# Side-chain changes in a minibinder against a ketopantoate reductase family protein

The binder covers a largely nonpolar surface on its target, a bacterial protein of the ketopantoate reductase family. This surface is formed by β-strands and a neighbouring helix, with charged residues at its rim. The binder is a 74-residue miniprotein. All structures and effects described here come from computation, and none has been confirmed by experiment.

Target sequence: MKIAILGAGALGCAIGATLTEGGHETWLIDRSPEHVNAMRAHGLRVDDASGTRQVQVRATTRPDEAGVAEVVIVLVKSFHTDAAIRGAQALVGPETRVLSLQNGLGHEDILADAVGRERVLAGKTYVGGVLRGIGHIESGVVDTQA

Starting binder sequence: QKYFDRLIASLGDDIRLYQDKDGNFYAFDKDGKILFPYPPDEVSEKDFKIIAIMYLAGIQAPPIDQKENFELYQ

Predicted complex (target, then binder):
């Protein structure tokens, strides 16, 4: 399955690593050239309770490089959601599903207005993670460094 | 124990997707836990595959019926 993740923060990287390891063509779309370039050059470093591994993810700053995906997972901060999905229409085709996570208010309506309500699926995640640096996450933990 | 008519897909070695004779979709994960079944008139086979893949990634869709269907893996 071809999957695009809009936002490569800690959660986006954790989910993207799991999906890549599951054999899916997974793209991480992020605005940070430094983060994207690190992942392209060295892969994504993931630390978890089982140890450390490198996952060769597909990363880009450009939605049009990824192209139309079967699933788009929106993981940008809440107030960026509208601008992010409207700027990423290259990911969205007639058969695309756009997944809204229940971590913020009004995300489903924003996405429905941008891509059509028939394309929007709702979900919850119990995955936690912390961004430790450029191209580096710790997965399975709660971010306690407010 | 539920009777299954059709294997739809295997998702890596971790999840197997089935459809029963009434058209309901089921999934078994690697721990033997069953995703709550989805009626064929409320979810397409495509959307069920997406739900199952997202479950592997730690994303769960809200259940259509919150009642637990199976004792098999509890």
């Amino acid at each position: 399955m071809k999957i695009a993740i809009l936002g490569a923060g800690a959660l986006g990287c954790a989910i993207g690593a799991t999906l890549t390891e599951g054999g899916h063509e997974t793209w991480l779309i992020d605005r940070s050239p430094e983060h994207v370039n690190a992942m392209r050059a060295h892969g994504l470093r993931v630390d978890d309770a089982s140890g450390t591994r490198q996952v060769q993810v597909r990363a880009t700053t450009r939605p049009d490089e990824a192209g139309v995906a079967e699933v788009v997972i929106v993981l940008v901060k809440s107030f960026h959601t509208d601008a992010a999905i409207r700027g990423a229409q290259a990911l969205v085709g007639p058969e695309t599903r756009v997944l809204s996570l229940q971590n913020g208010l009004g995300h489903e309506d924003i996405l429905a207005d941008a891509v059509g309500r028939e394309r929007v699926l709702a979900g919850k995640t119990y995955v936690g993670g912390v961004l430790r640096g450029i191209g580096h996450i710790e997965s399975g933990v709660v971010d306690t460094q407010a | 124990q539920k009777y299954f008519d059709r294997l739809i897909a295997s998702l890596g070695d971790d999840i197997r997707l089935y459809q029963d004779k009434d058209g309901n979709f089921y999934a078994f994960d690697k721990d033997g836990k069953i995703l709550f079944p989805y009626p064929p008139d409320e979810v397409s086979e495509k959307d069920f595959k997406i739900i199952a893949i997202m479950y592997l990634a730690g994303i769960q869709a809200p259940p259509i019926d919150q009642k637990e269907n199976f004792e098999l893996y509890q």

At the outset, the binder's first helix lays Ile50, Ile53, Met54 and Ala57 across target residues including Met1, Leu19, Val71, Ile73 and Leu99. Binder Lys46 and Asp47 form salt bridges with target Glu95 and Arg97, respectively. Beyond the helix, binder Ile59 meets target Ile15, Ile73, Leu99 and Leu101, while the backbones of binder Gly58 and Gln60 hydrogen-bond to the target's Lys124–Tyr126 segment.

All mutations are in the binder. Each design is built from the best design so far and compared with it.

## 1. Design with I53W

I53W is predicted to destabilize the complex. Ile53, in the first helix, rests against target Met1 and His24, whereas the tryptophan variant cannot be placed reliably. The indole is probably too bulky for this space, and the starting design is retained.

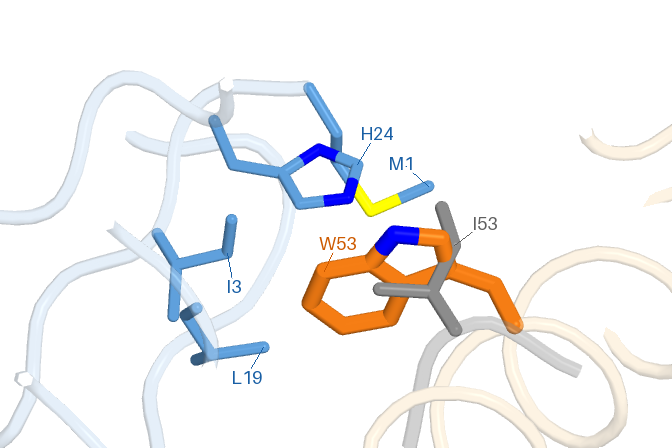
I53W near target Met1, Ile3, Leu19 and His24, with the old side chain in gray, the new one in orange and target residues in blue. Here and below, any dashes link polar atoms that lie close in one sampled model; the text counts only contacts that most of the models share.

## 2. Design with I53V and Q60K

Together, I53V and Q60K outperform the start in silico. Valine keeps isoleucine's contacts with target Met1 and His24 despite being a carbon smaller. Lys60, in a binder strand, preserves the backbone hydrogen bond to target Lys124 and the contact with Tyr126. These unchanged contacts do not explain the gain, and both mutations are carried forward.

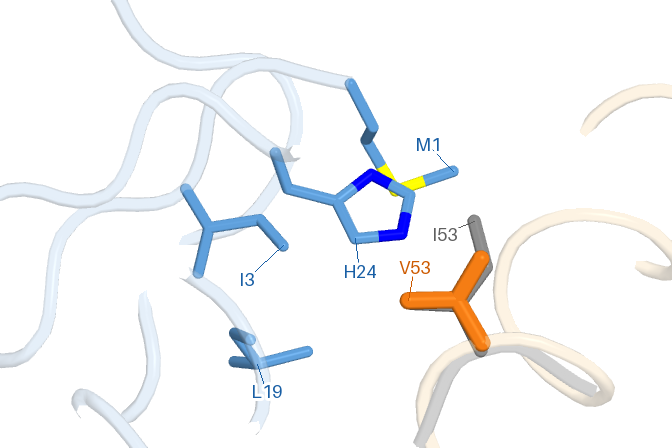
I53V beside target Met1, Ile3, Leu19 and His24.

## 3. Design with K46R

K46R leaves computed binding about the same. Like lysine, arginine hydrogen-bonds to the backbone of target Glu95 and lies near the like charge of Arg97. The salt bridge to Glu95 disappears, which suggests that it contributes little. Lys46 stays.

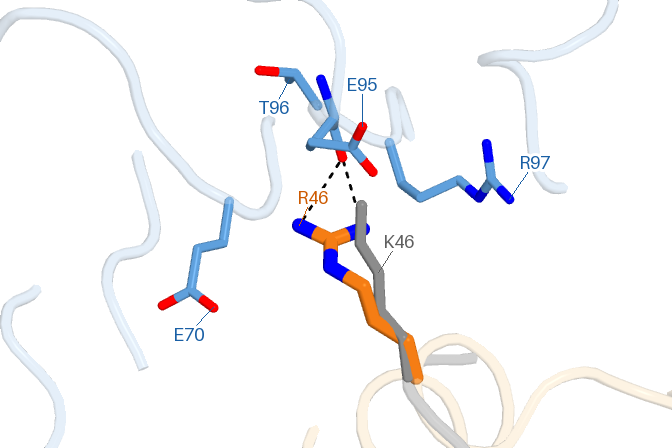
K46R with target Glu70, Glu95, Thr96 and Arg97.

## 4. Design with I50Y and Q74K

With I50Y and Q74K, the design ranks far lower and has no dependable binding mode. Ile50 fits among target Met1, Val71 and Arg97, while the binder's terminal Gln74 makes no lasting contact. Crowding by the tyrosine ring is the likelier cause, although the mutations are not separated.

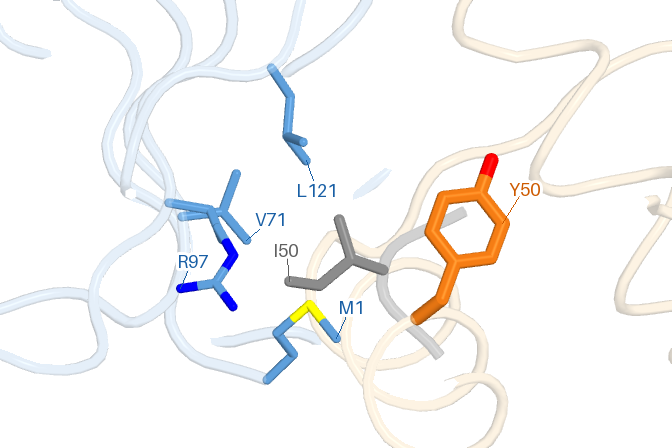
I50Y, laid onto the earlier design's pose, near target Met1, Val71, Arg97 and Leu121.

## 5. Design with K49W and I50L

The predicted effect of K49W with I50L is strongly negative, and the binder's position becomes uncertain. Lys49 only grazes target Met1. Leucine retains the volume of Ile50 but branches farther from the backbone, so it may fit poorly against target Val71 and Arg97. The large tryptophan could equally be responsible.

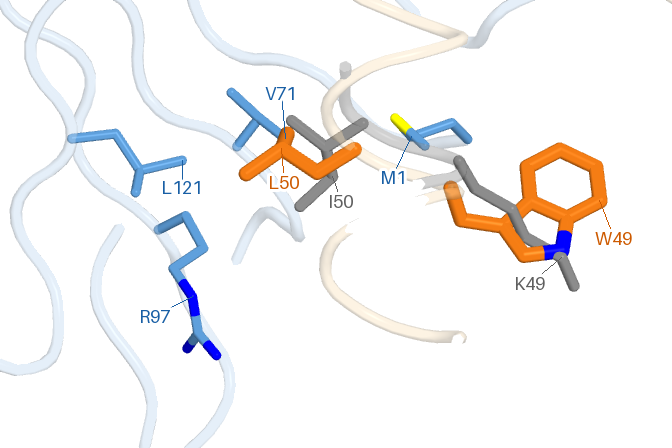
I50L and K49W, laid onto the earlier design's pose, near target Met1, Val71, Arg97 and Leu121.

## 6. Design with K46F and V53I

Computed binding drops sharply with K46F and V53I, and no credible complex emerges. Phenylalanine removes the charge that Lys46 offers target Glu95, while isoleucine adds bulk beside target Met1 and His24. Since the starting design accommodates Ile53, suspicion falls on Phe46 or on the combination.

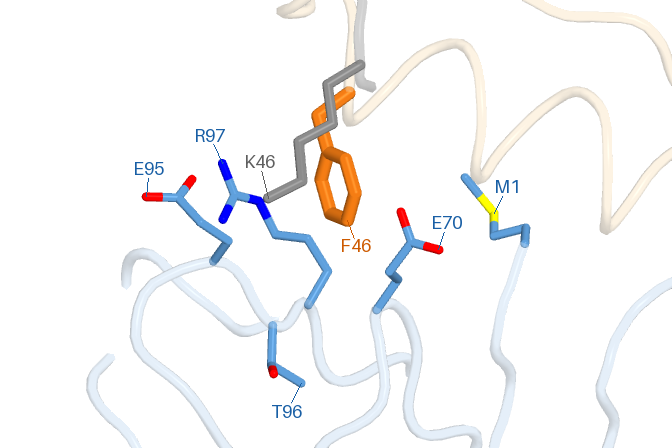
K46F among target Met1, Glu70, Glu95, Thr96 and Arg97.

## 7. Design with I50E and G58A

I50E and G58A are predicted to destabilize the complex greatly, leaving its arrangement unresolved. Glutamate brings a charge to the nonpolar contact with target Met1 and Val71, and nearby Arg97 may not compensate. Alanine could strain the loop where Gly58 hydrogen-bonds to target Thr125, because glycine allows backbone angles that other residues resist.

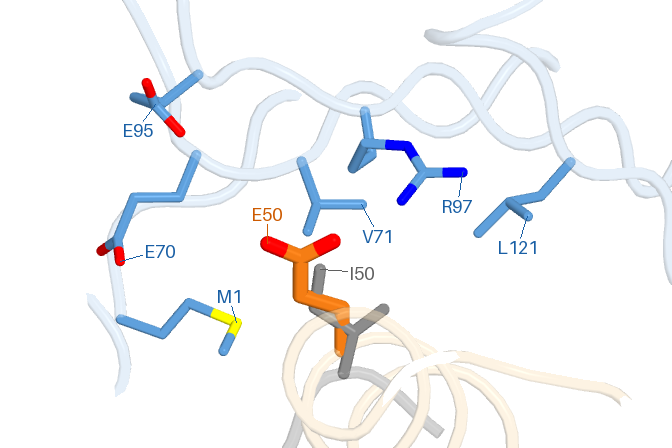
I50E with target Met1, Glu70, Val71, Glu95, Arg97 and Leu121.

## 8. Design with M54F and P63G

The combination of M54F and P63G underperforms in silico and yields no reliable placement. Flexible Met54 reaches target Ile73 and Leu99, where a rigid ring may not fit. Pro63 only brushes target Ala122, but glycine could loosen the binder strand. Either mutation might account for the loss.

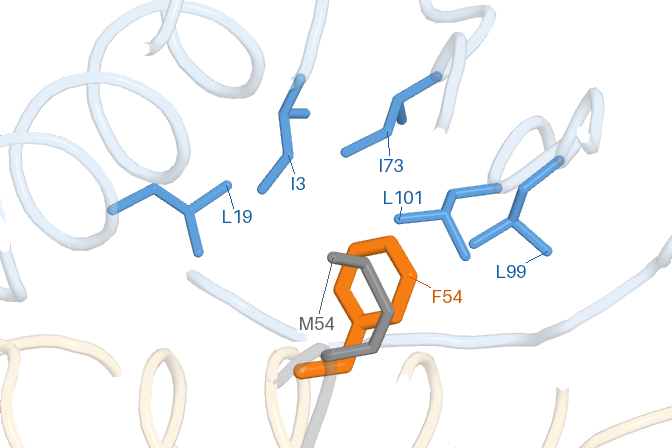
M54F near target Ile3, Leu19, Ile73, Leu99 and Leu101.

## 9. Design with K46Y

K46Y ranks about level with the best design so far and is not adopted. Tyrosine gives up the salt bridge but still hydrogen-bonds to the backbone of target Glu95, and it lies against Arg97 without charge repulsion. Elsewhere, binder Ala61 gains contact with target Leu99, and binder Ile64 with Glu108 and Val120. Position 46 therefore seems to need no charge, although a hydrogen-bond donor, which phenylalanine's side chain lacks, may matter.

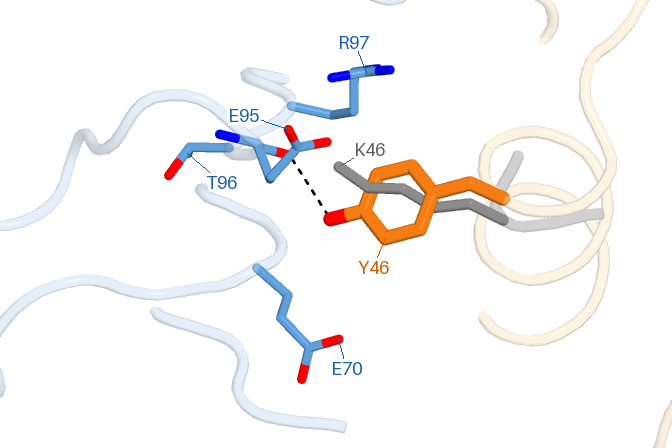
K46Y beside target Glu70, Glu95, Thr96 and Arg97.

## 10. Design with L11Q and A57S

Computed binding goes down with L11Q and A57S, and the binder no longer docks convincingly. Ala57 presents a methyl group to target Leu19, where serine's hydroxyl may lack a partner. Leu11, in the binder's first strand, makes no steady contact with the target, but a polar replacement could disturb the binder's fold.

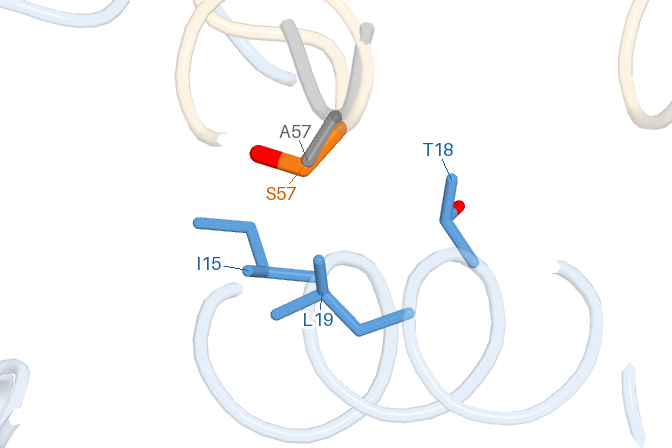
A57S near target Ile15, Thr18 and Leu19.

## 11. Design with K60E

K60E is predicted to stabilize the complex and is carried forward. Residue 60 keeps its backbone bond to target Lys124 but leaves Tyr126, and binder Ile59 leaves target Leu99. Farther along, binder Pro62 gains a backbone hydrogen bond to target Ala122, Ala61 meets target Leu121, and Ile64 meets target Glu108. No salt bridge to Glu60 appears, so closer strand pairing is the more plausible explanation.

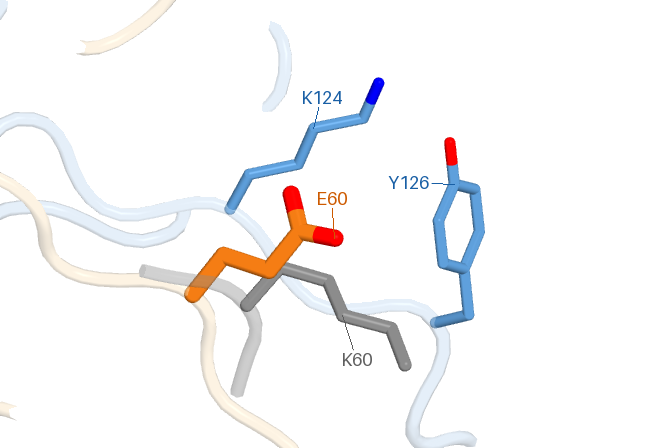
K60E with target Lys124 and Tyr126.

## 12. Design with K49E

The design carrying K49E ranks lower. Glutamate, like lysine, scarcely reaches target Met1. However, the bond from binder Pro62 to target Ala122 and the contact from binder Ala61 to target Leu121 are lost, while binder Ile59 regains target Leu99. Reversing this peripheral charge may shift the binder enough to weaken the strand pairing.

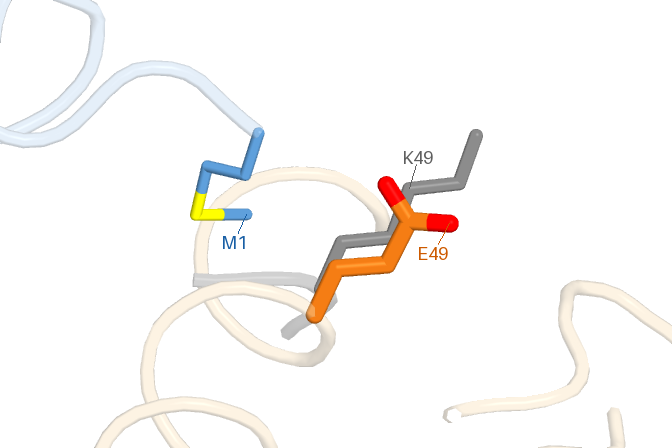
K49E next to target Met1.

## 13. Design with K49I and V53A

K49I with V53A underperforms by a wide margin in silico, with no trustworthy docking arrangement. Position 49 lies at the fringe of the interface, whereas Val53 sits directly against target Met1 and His24. Alanine may leave that space underfilled, though its effect is not isolated.

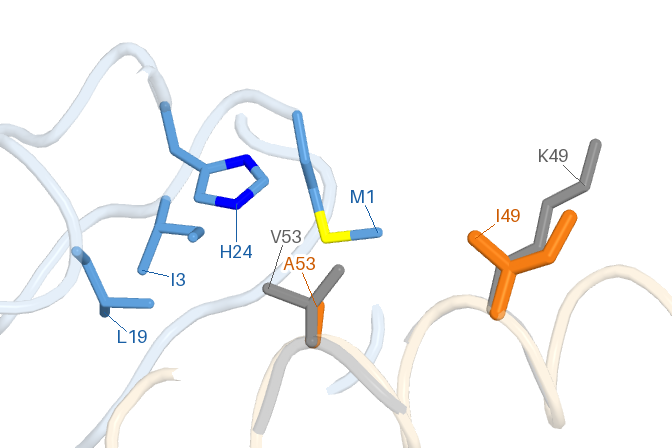
V53A and K49I, laid onto the earlier design's pose, near target Met1, Ile3, Leu19 and His24.

## 14. Design with L11A and V53M

For L11A and V53M, the predicted effect is strongly negative, and the complex is poorly defined. Methionine is longer than valine and may crowd target Met1 and His24. Shortening Leu11, away from the interface, could instead leave a cavity within the binder.

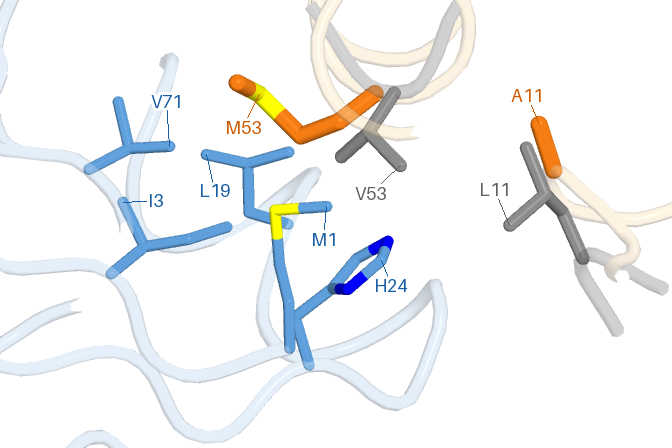
V53M and L11A, with target Met1, Ile3, Leu19, His24 and Val71.

## 15. Design with E60K and I64L

E60K and I64L lower computed binding. In the loop after the binder strand, Ile64 contacts target Glu108, Arg117 and Val120, but leucine holds none of them. Lys60 regains target Tyr126, while the backbone bond to target Ala122 and the salt bridge from binder Lys67 to target Glu108 disappear. Isoleucine's shape may anchor this loop, but undoing the favorable K60E could itself explain the decline.

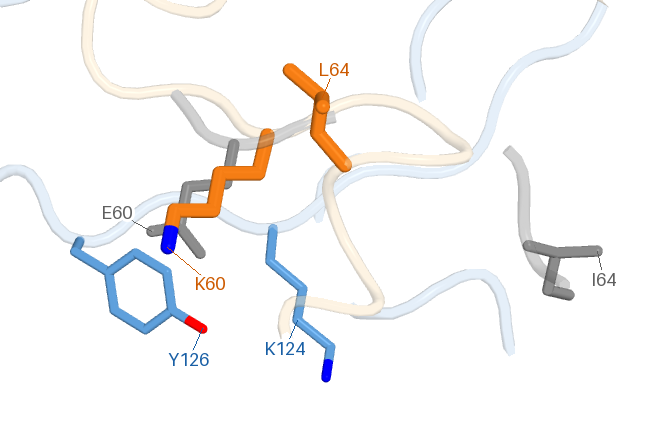
I64L and E60K, with the old binder laid onto the new pose and target Lys124 and Tyr126 drawn.

## 16. Design with E60K and P62V

E60K paired with P62V ranks higher, and both are carried forward. The backbone bonds to target Lys124 and Ala122 persist. Binder Ile59 recovers target Leu99, Asp65 reaches target Arg117 and Phe70 meets target Ala122, although Ala61 leaves target Leu121.

This sequence differs from the lower-ranked design 2 only at position 62, so the advance over that design belongs to valine. Its β-branched side chain favors an extended backbone and probably suits the strand better than proline does.

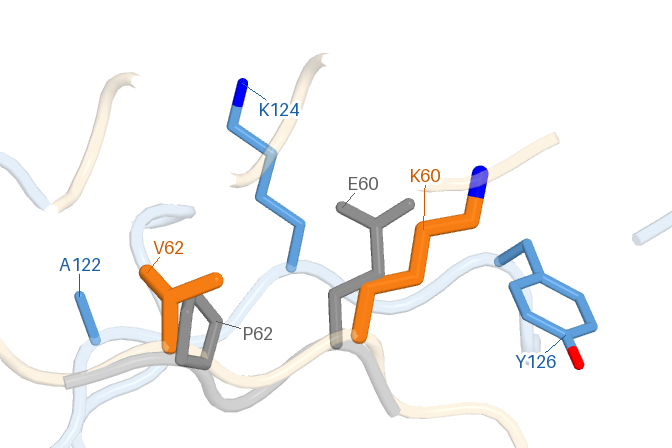
E60K and P62V along target Ala122, Lys124 and Tyr126.

## 17. Design with K46R and V53R

K46R and V53R are predicted to destabilize the complex. Arg46 reproduces lysine's interactions with target Glu95, and Arg53 still touches target Met1 and His24. Yet binder Ile50 loses target Met1, and Met54 loses target Val71 and Ile73. Because K46R alone was neutral earlier, the long, charged Arg53 is the likelier cause, perhaps by prying the helix away.

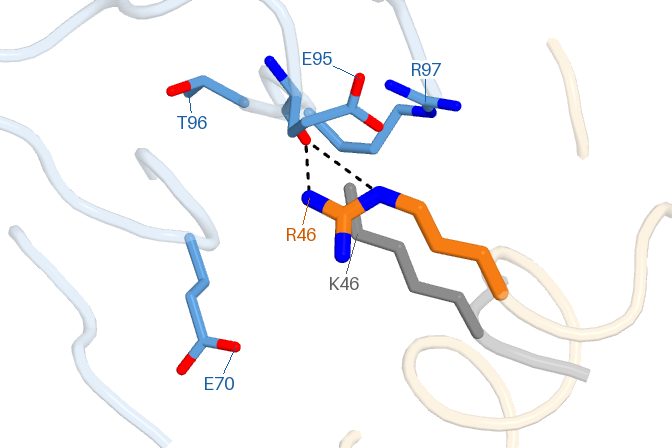
K46R near target Glu70, Glu95, Thr96 and Arg97.

## 18. Design with K49I and Y73F

Computed binding goes up with K49I and Y73F, and both are kept. Ile49 makes only glancing contact with target Met1, and position 73 has no stable target contact before or after. The new contacts arise elsewhere, with binder Pro63 against target Leu121 and Ile64 against Leu121 and Ala122. The benefit appears indirect and cannot be assigned to either mutation.

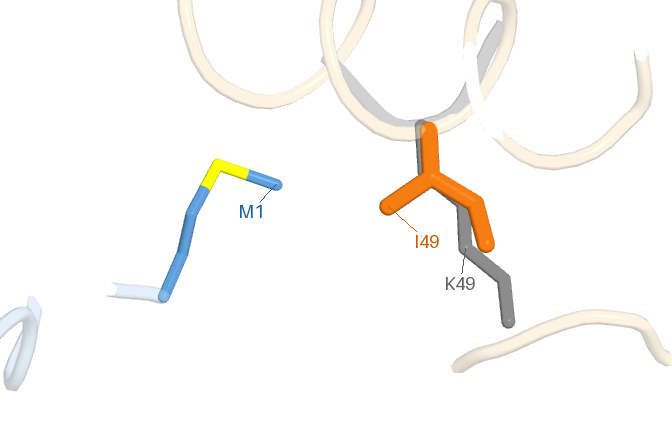
K49I beside target Met1.

## 19. Design with P63L

P63L underperforms in silico. Leucine maintains the contact with target Leu121, while binder Tyr55 gains target Tyr126 and Lys67 settles against target Glu108. However, binder Phe70 loses target Ala122, Gly123 and Lys124. Proline's rigidity may help orient the following segment, which holds Phe70 against the target.

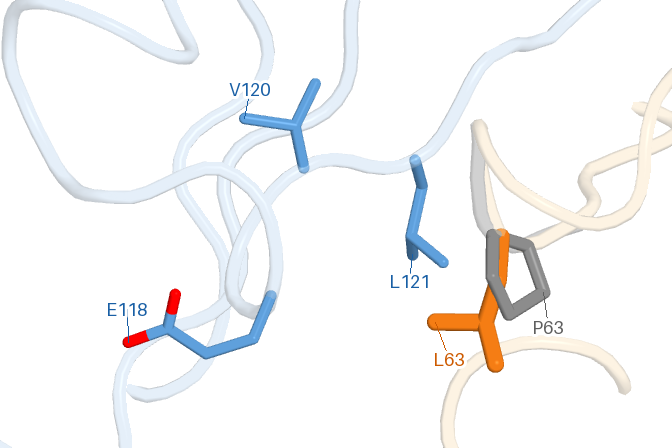
P63L near target Glu118, Val120 and Leu121.

## What the target favors in a binder

Design 18 is the best overall. It carries K49I, I53V, Q60K, P62V and Y73F, ranks far above the start and has a confidently predicted interface.

Final binder sequence: QKYFDRLIASLGDDIRLYQDKDGNFYAFDKDGKILFPYPPDEVSEKDFIIIAVMYLAGIKAVPIDQKENFELFQ

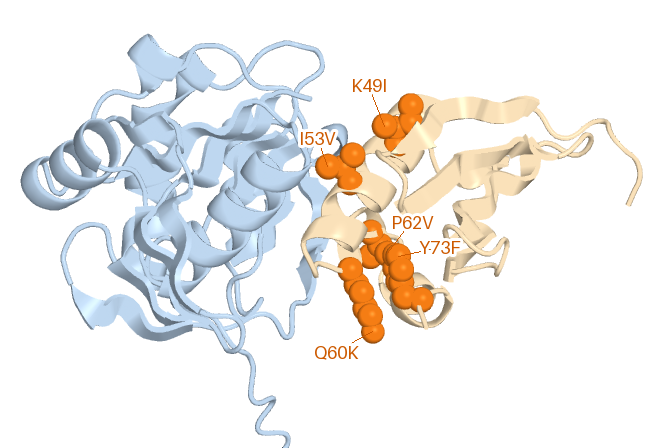
The final complex, with the target in pale blue, the binder in pale orange and side chains that differ from the start as orange spheres.

The predictions favor closely fitted nonpolar side chains on the binder's helix. Ile50 covers target Met1, Val71 and Arg97, Val53 meets Met1 and His24, and Met54 and Ala57 share Leu19. Binder Ile59 extends this patch to target Ile15, Leu99 and Leu101. Position 53 appears to suit a compact β-branched residue, and tryptophan there is unfavorable on its own. Every design altering position 50, 54, 57 or 58 ranks lower, though always with a second mutation present.

The predictions also favor backbone pairing along the target's Val120–Thr125 segment, through binder Gly58, Lys60, Val62 and Ile64. Valine is preferred to proline at 62, whereas proline is preferred to leucine at 63. Ile64 and Phe70 add nonpolar cover, and either charge can be accommodated at 60.

At the rim, binder Asp47, Asp65 and Lys67 complement target Arg97, Arg117 and Glu108, respectively. Position 46 accepts lysine, arginine or tyrosine, each able to donate a hydrogen bond. On these predictions, the features to avoid are glutamate at 49, added bulk or charge in the helix's nonpolar face, and changes that loosen the strand pairing.